# Minibinder substitutions against a Saprospiraceae ABC transporter ATPase

The binder covers a surface made up of the target's N-terminal segment, a strand and the loop after it, and neighbouring helices and strands, with hydrophobic side chains flanked by acidic ones. The target is an ABC transporter ATPase from Saprospiraceae, possibly just one domain of it, and the binder is a helical protein of 63 residues. All structures and binding effects here are computed, not measured.

Target sequence: MRNLLAFPDESRVWIYQADRPFEDGDIPKINADIESFCTQWTSHNHELKAIGGVMHDLFVVLVVDETNSSASGCSIDKSVSFVKSLELKYGRKLLERNNVAWLDQDEQLQITPLACLKAVVESGRVKMDTRVFDNLVTTRKDYISRWTVPLGESWMKRFVK

Starting binder: PREELRKIHGRDPVAKNTFEAIVDMLQNGGEPIEELIKTIRELAYVFGLRAARLMIAVLKELQ

Predicted structure:
Amino acid sequence: MRNLLAFPDESRVWIYQADRPFEDGDIPKINADIESFCTQWTSHNHELKAIGGVMHDLFVVLVVDETNSSASGCSIDKSVSFVKSLELKYGRKLLERNNVAWLDQDEQLQITPLACLKAVVESGRVKMDTRVFDNLVTTRKDYISRWTVPLGESWMKRFVK
Amino acid sequence: PREELRKIHGRDPVAKNTFEAIVDMLQNGGEPIEELIKTIRELAYVFGLRAARLMIAVLKELQ
């Protein structure tokens, strides 16, 4: 099945945050490229299941179930090569971790350079209970429950002390 | 709410396909709507809070 609920909790999740939101006209094309990649990937190893898509106009997310795969160390190298192709095609940086994505009081997604996070907290725009995106989650379980967490419960807290 | 959700799902195929599975569970699977609403709330930050609220509203209309 091609939905998130059909994947086991231990499925691998890869989250690539763009340096800025994708253009509206590009999003259907990016989603088609992701679908094509997942189809090619699973056709080379039919024991794999994979889905993916653009999330929040900002992230490329891949979910991979390797439960039945006997041969595959489904490699970060394949996902990184694919993501590099997206970078070139759409003019975005997807492999850098220089920015923090967060949800403001109106539930709108905001992007702040990590180097500026302390200043944004000091200004009052971000607080310890502001939800930030933790792109370092690696399992479907943590993706569902911990992709967003309060800043005060995140690894990013150390950058605002 | 249906048209607005349709626009969101046009940009997010994982959310779209997941909601279609939830609708199938309601209509064909006999799942109580209250359990499906709980599921949507657990996914709210994955798909977006506005998308989750629209999904709940649409699901209730289909009941």

Each trial modifies the incumbent, the best design so far, and is compared with it. Substitutions are always in the binder, and target residues are identified as such.

Trial 1. Gly10Glu replaces a helix 1 glycine that has no steady contact with the target. This binder is predicted to bind more strongly, and it becomes the incumbent. Glu10 makes no steady contact either, and binder Phe47 loses its packing against target Leu4. The contacts do not explain the gain, though glutamate may stabilise the helix better than flexible glycine.

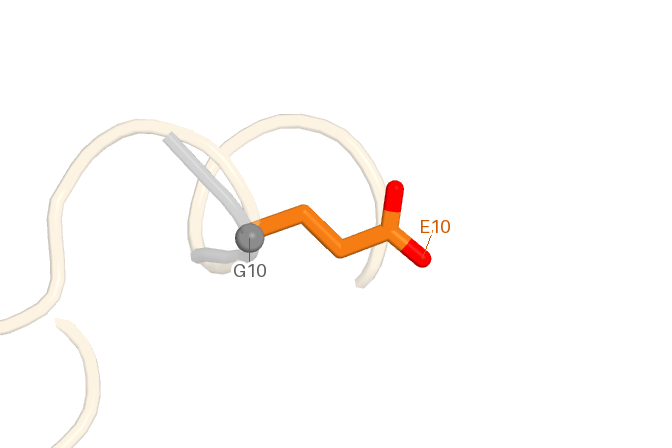
Gly10Glu, with no target residue near enough to draw; close-ups show old side chains in gray, new ones in orange and target residues in blue. Throughout, dashed lines are the polar contacts of just the one model drawn; the description keeps to bonds found in a majority of the models.

Trial 2. Gly29Lys changes a helix 2 glycine that also lacks a lasting target contact. Modelling places it about level with the incumbent, which stays. The lysine finds no partner on the target, which probably accounts for the lack of effect.

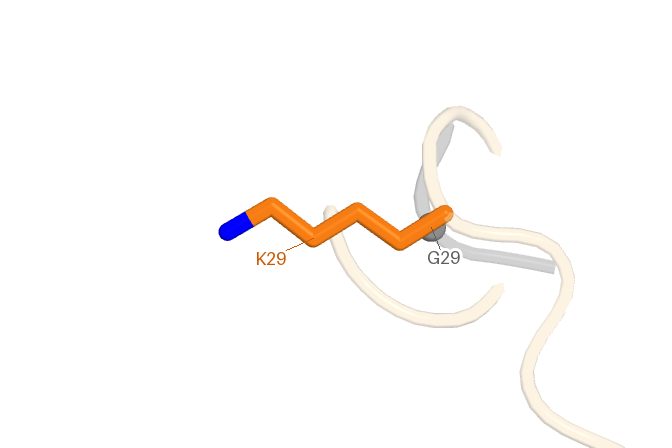
Gly29Lys, with no target residue close enough to show.

Trial 3. Ala21Met, Glu42Asp, Leu49Phe and Arg50Ile come together. Ala21 rests against target Asn3 and Leu49 against target Glu107, while Glu42 and Arg50 only graze target Ile144 and Glu107, respectively. Predicted engagement is greatly reduced. The variant cannot be placed reliably on the target, so its contacts are unknown and no single substitution can be blamed.

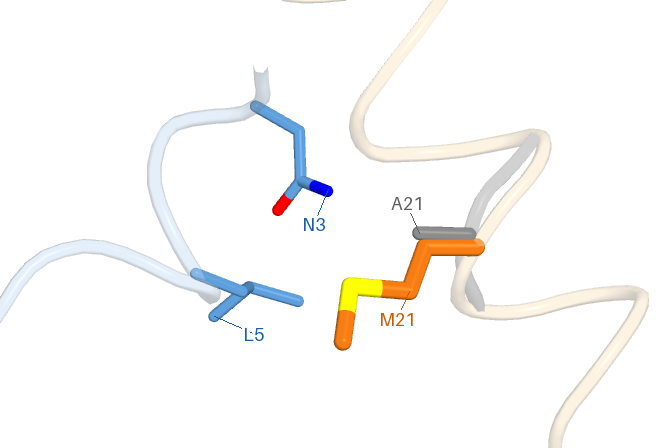
Ala21Met beside target Asn3 and Leu5.

Trial 4. Arg11Asn replaces a helix 1 arginine that forms salt bridges with target Asp24 and Asp57, lies against Ile27 and has a backbone hydrogen bond with Asn31. Introduce it and predicted binding declines steeply, leaving no dependable binding position. Short, neutral asparagine cannot reproduce the salt bridges, which suggests that the arginine anchors the binder at this acidic patch.

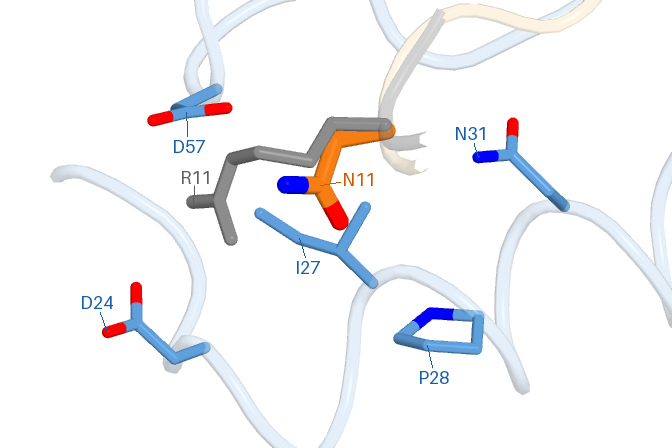
Arg11Asn laid onto the earlier design's pose, with target Asp24, Ile27, Pro28, Asn31 and Asp57.

Trial 5. Tyr45Leu removes a helix 3 ring that packs against target Leu103, Arg131 and Thr148, along with a hydrogen bond to Arg131. This binder is expected to bind more weakly than the incumbent. Leu45 touches target Ser145 instead. It probably lacks the reach and broad, flat face needed to cover the tyrosine's site, and its side chain cannot hydrogen-bond.

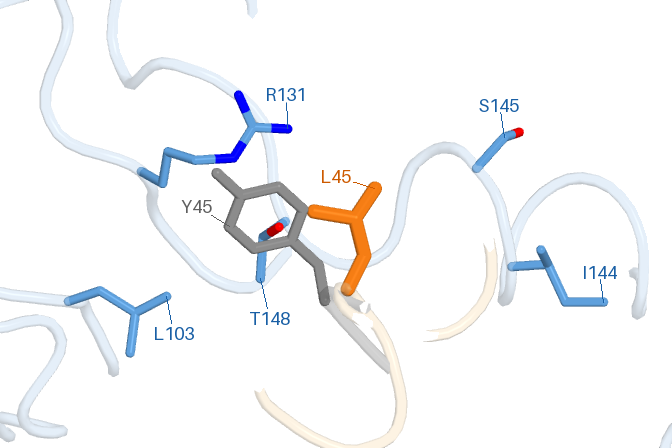
Tyr45Leu among target Leu103, Arg131, Ile144, Ser145 and Thr148.

Trial 6. Arg6Glu, His9Phe, Ile33Ala and Arg53Ser are combined. Of the old residues, only Arg53 in helix 4 steadily engages the target, through a salt bridge with Glu107. The calculation puts the variant far below the incumbent, and its placement is uncertain. Losing the salt bridge is a plausible cause, but shrinking Ile33 could also loosen the binder's fold, and the effects cannot be separated.

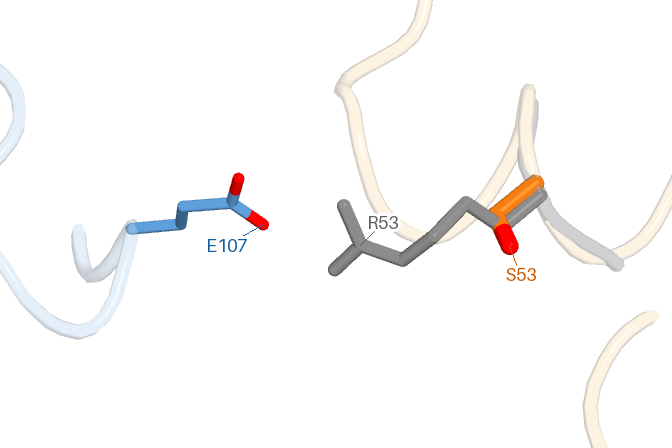
Arg53Ser beside target Glu107.

Trial 7. Ala21Asn, Ile22Val, Thr39Val and Val46Trp all alter contact residues. Ala21 meets target Asn3, and Ile22 and Thr39 meet target Leu5. Val46 packs against target Tyr143 and Ile144 and has a backbone hydrogen bond with His56. Computed engagement drops sharply, and no trustworthy complex emerges. Tryptophan may be too bulky for the valine's space, although the other substitutions could contribute.

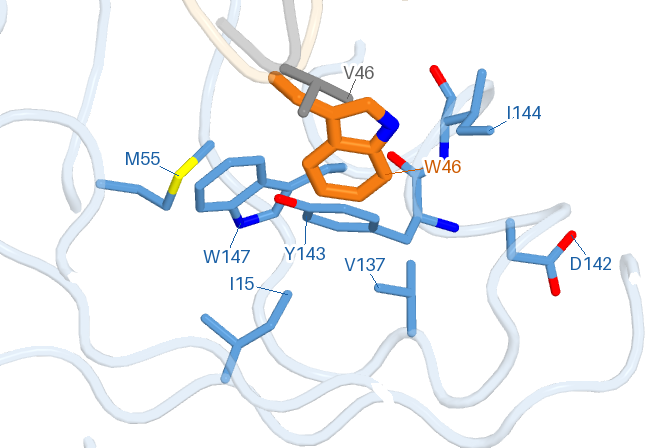
Val46Trp laid onto the earlier design's pose, with target Met55, Tyr143, Ile144 and Trp147 among the residues drawn.

Trial 8. Glu42Lys reverses the charge of a helix 3 residue that just brushes target Ile144. Predicted binding shows no real shift, and the incumbent stays. Lysine makes the same marginal contact, so charge seems to matter little at this edge of the interface.

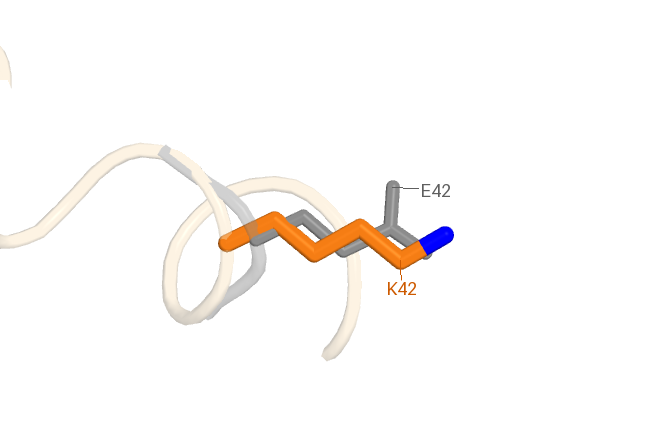
Glu42Lys, with no target residue within drawing range.

Trial 9. Asp12Ile changes the loop between helices 1 and 2, where the aspartate skims target Val54 and Met55. This binder is predicted to bind more strongly and takes over as incumbent. Ile12 packs against target Met55. Binder Phe47 regains target Leu4, while binder Val46 loses target Ile144. An uncharged side chain probably sits more easily beside these hydrophobic residues than a carboxylate, which is costly to pull out of water.

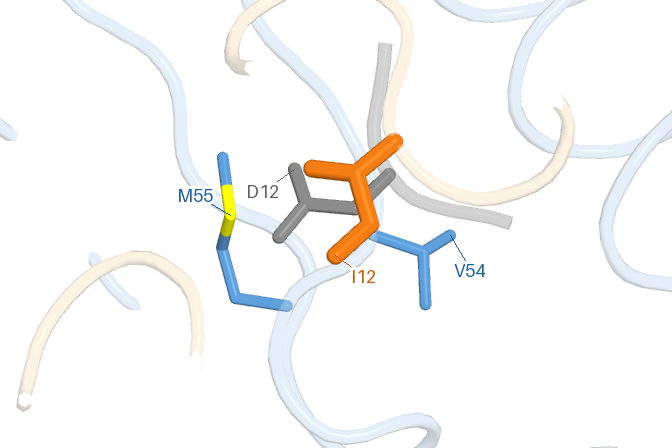
Asp12Ile next to target Val54 and Met55.

Trial 10. Met25Glu replaces a helix 2 methionine in faint contact with target Leu5. Modelling ranks it far below the incumbent. Glu25 has no steady contact, and packing is lost elsewhere: binder Arg11 with target Ile27, binder Pro13 with target Asn31, and binder Val14 with target Ile51. The binder may sit differently, but the methionine's slight contact does not explain so large a drop.

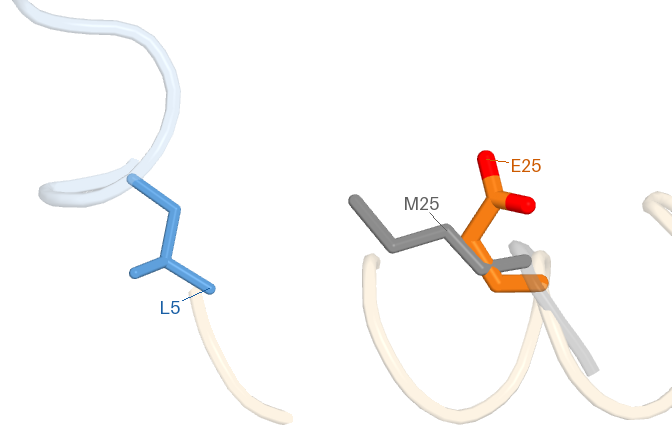
Met25Glu near target Leu5.

Trial 11. Arg6Glu, Ile12Asn, Asn17Ser and Met25Glu are made together. Arg6 has no steady partner, Ile12 lies against target Met55, Asn17 meets target Met1 and Asn3, and Met25 grazes target Leu5. Predicted engagement improves, and the new incumbent carries all four. Asn12 keeps the Met55 contact, while Ser17 keeps both of its predecessor's contacts and adds a hydrogen bond to the backbone of target Arg2. Binder Leu43 also reaches target Leu5, and neither new glutamate has a steady contact. A closer fit to the target's N-terminus may help, but no substitution can be credited alone. The predicted cost of Met25Glu evidently depends on its context.

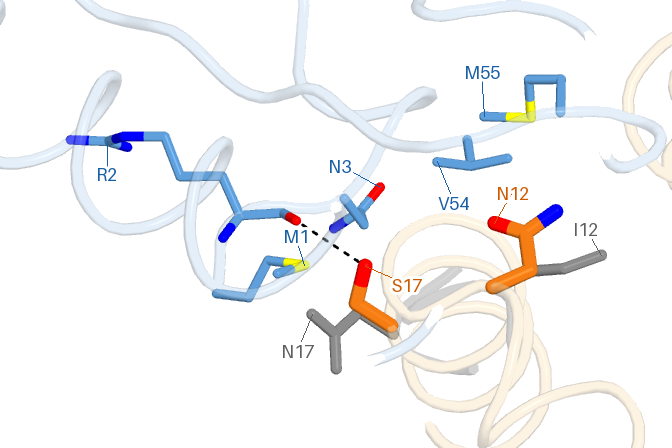
Asn17Ser and Ile12Asn with target Met1, Arg2, Asn3, Val54 and Met55.

Trial 12. His9Phe, Ser17Asn, Glu25Arg and Glu31Thr are combined. Among the old residues only Ser17 has steady contacts, with target Met1, Arg2 and Asn3. Introduce these and expected binding hardly moves, so the incumbent stays. Asn17 keeps the hydrogen bond to the target Arg2 backbone and packs against Arg2 and Asn3, suggesting that either small polar residue can serve. Arg25 brushes target Leu5, while Phe9 and Thr31 find no steady partner. Binder Pro13 and Val14 lose target Met1 and Ile51, respectively.

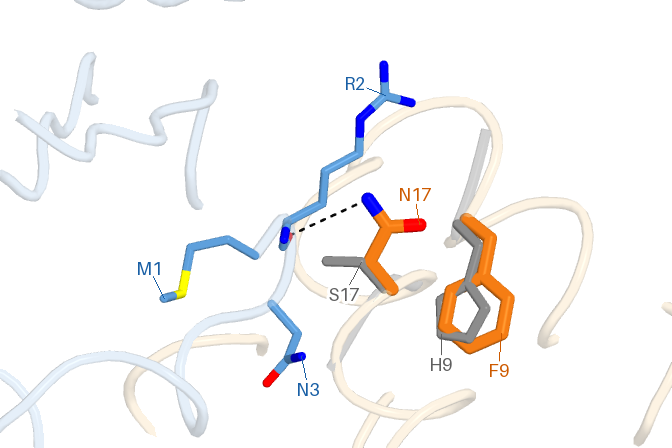
Ser17Asn and His9Phe, shown with target Met1, Arg2 and Asn3.

Trial 13. Asn12Asp restores the starting residue in the loop, where asparagine packs against target Met55. This binder is predicted to bind more weakly than the incumbent. Asp12 only skims target Asn31, Val54 and Met55. Since the two side chains are nearly the same shape, charge is the likely cause, in agreement with trial 9.

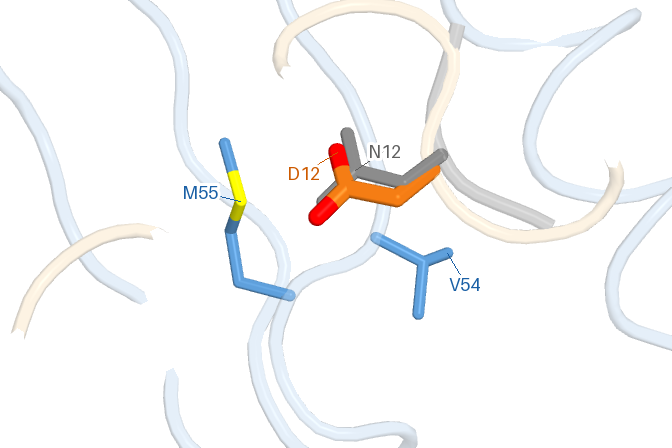
Asn12Asp next to target Val54 and Met55.

Trial 14. Ala21Ile enlarges the helix 2 residue resting on target Asn3. The calculation places it below the incumbent. Ile21 still meets Asn3, but binder Ser17 no longer does. Binder Thr18 loses its hydrogen bond to the target Leu4 backbone, and binder Leu43 loses target Leu5. Isoleucine branches close to the helix backbone and may nudge the target's N-terminal segment away.

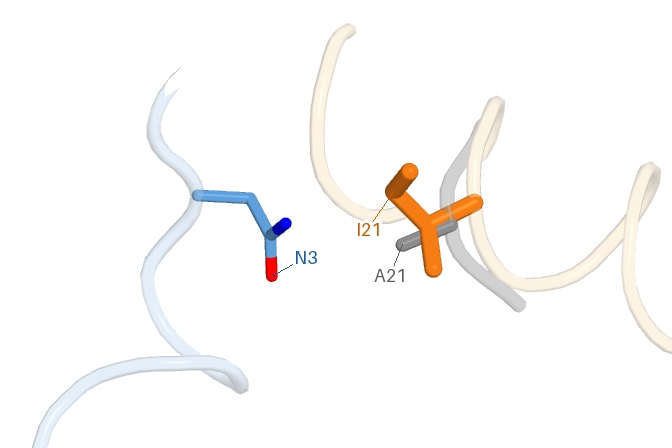
Ala21Ile against target Asn3.

Trial 15. Arg11Leu, Ile22Ala, Tyr45Phe and Val46Leu span the interface. Arg11 pairs with target Asp24 and Asp57, and Ile22 meets target Leu5. Tyr45 covers target Leu103, Arg131 and Thr148, Val46 meets target Tyr143, and both have backbone hydrogen bonds with target His56. Modelled engagement is much reduced, with no reliable placement. Given trial 4, losing the arginine could be enough, so little can be concluded about the other three.

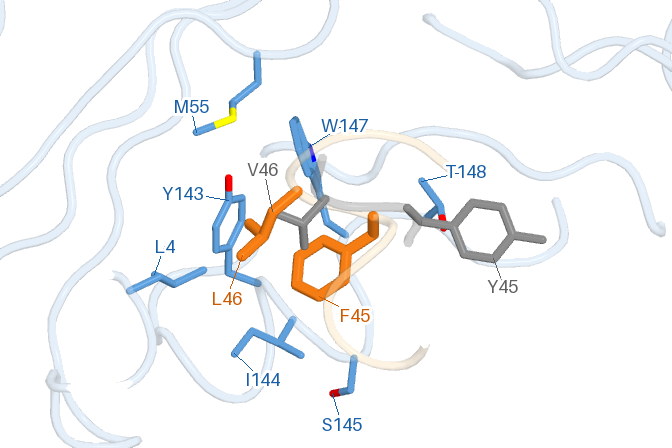
Tyr45Phe and Val46Leu laid onto the earlier design's pose, with target residues including Tyr143, Ile144, Trp147 and Thr148.

Trial 16. Ser17Tyr, Ile22Phe, Phe47Trp and Arg53His come together. Ser17 contacts the target's first three residues, Ile22 meets target Leu5, Phe47 lies against target Leu4 and Met55, and Arg53 pairs with target Glu107. Introduce them and predicted binding falls heavily, leaving the arrangement of the complex in doubt. Three larger aromatics may crowd the target's N-terminal segment, and mostly neutral histidine is a poor salt-bridge partner, but neither effect is isolated.

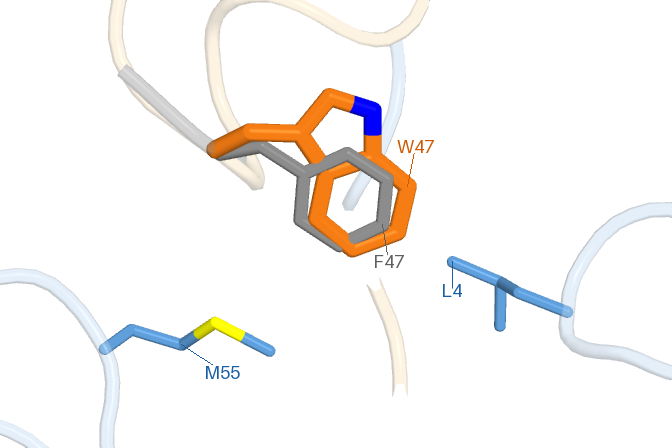
Phe47Trp beside target Leu4 and Met55.

Trial 17. Ala21Tyr puts a ring in place of the alanine facing target Asn3. This binder is expected to bind about as strongly as the incumbent, which stays. Tyr21 touches both target Asn3 and Leu5, while binder Phe47 loses target Leu4, so the changes may cancel. Set beside trial 14, this suggests that shape matters more here than size.

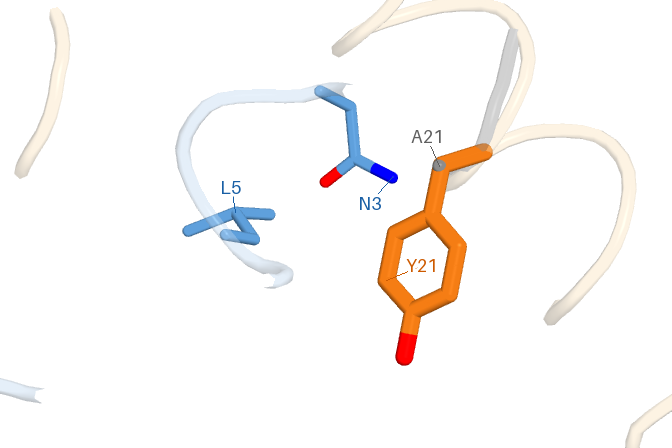
Ala21Tyr with target Asn3 and Leu5.

The best design overall comes from trial 11. It differs from the start by Arg6Glu, Gly10Glu, Asp12Asn, Asn17Ser and Met25Glu, and is predicted to bind far better, with a confidently modelled interface.

Final binder: PREELEKIHERNPVAKSTFEAIVDELQNGGEPIEELIKTIRELAYVFGLRAARLMIAVLKELQ

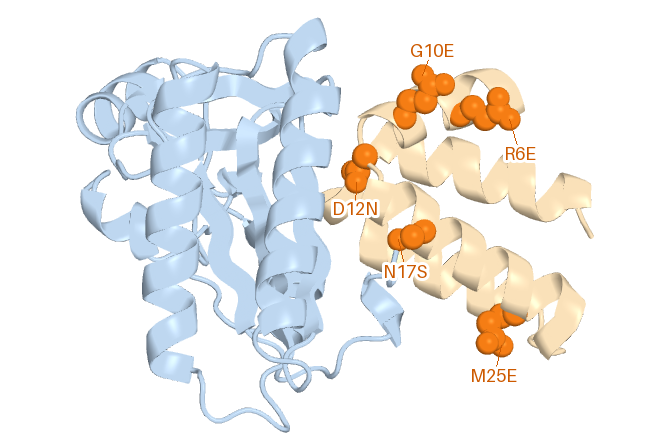
The whole final complex, with the target in pale blue, the binder in pale orange and side chains that differ from the start as orange spheres.

For this target, the predictions favor a long, positive side chain at binder position 11, facing target Asp24 and Asp57, and tyrosine over leucine at 45, against target Leu103, Arg131 and Thr148. Position 12 does better uncharged beside target Met55. Along the target's N-terminus, they favor a small hydrogen-bonding residue at 17 and alanine or tyrosine at 21.

The favored design also keeps hydrophobic packing from binder Val14, Ile22, Leu43, Val46 and Phe47 against target Leu4, Leu5, Ile51, Met55, Tyr143 and Ile144. Binder Thr18 hydrogen-bonds to the target Leu4 backbone, and binder Arg53 pairs with target Glu107. None of these binder positions is tested alone, so their individual requirements are less certain.

Positions 29 and 42 tolerate lysine, and glutamate is preferred to glycine at 10. The predictions argue against removing Arg11, placing aspartate at 12 or isoleucine at 21, introducing Met25Glu by itself, and adding bulk at several packed positions at once.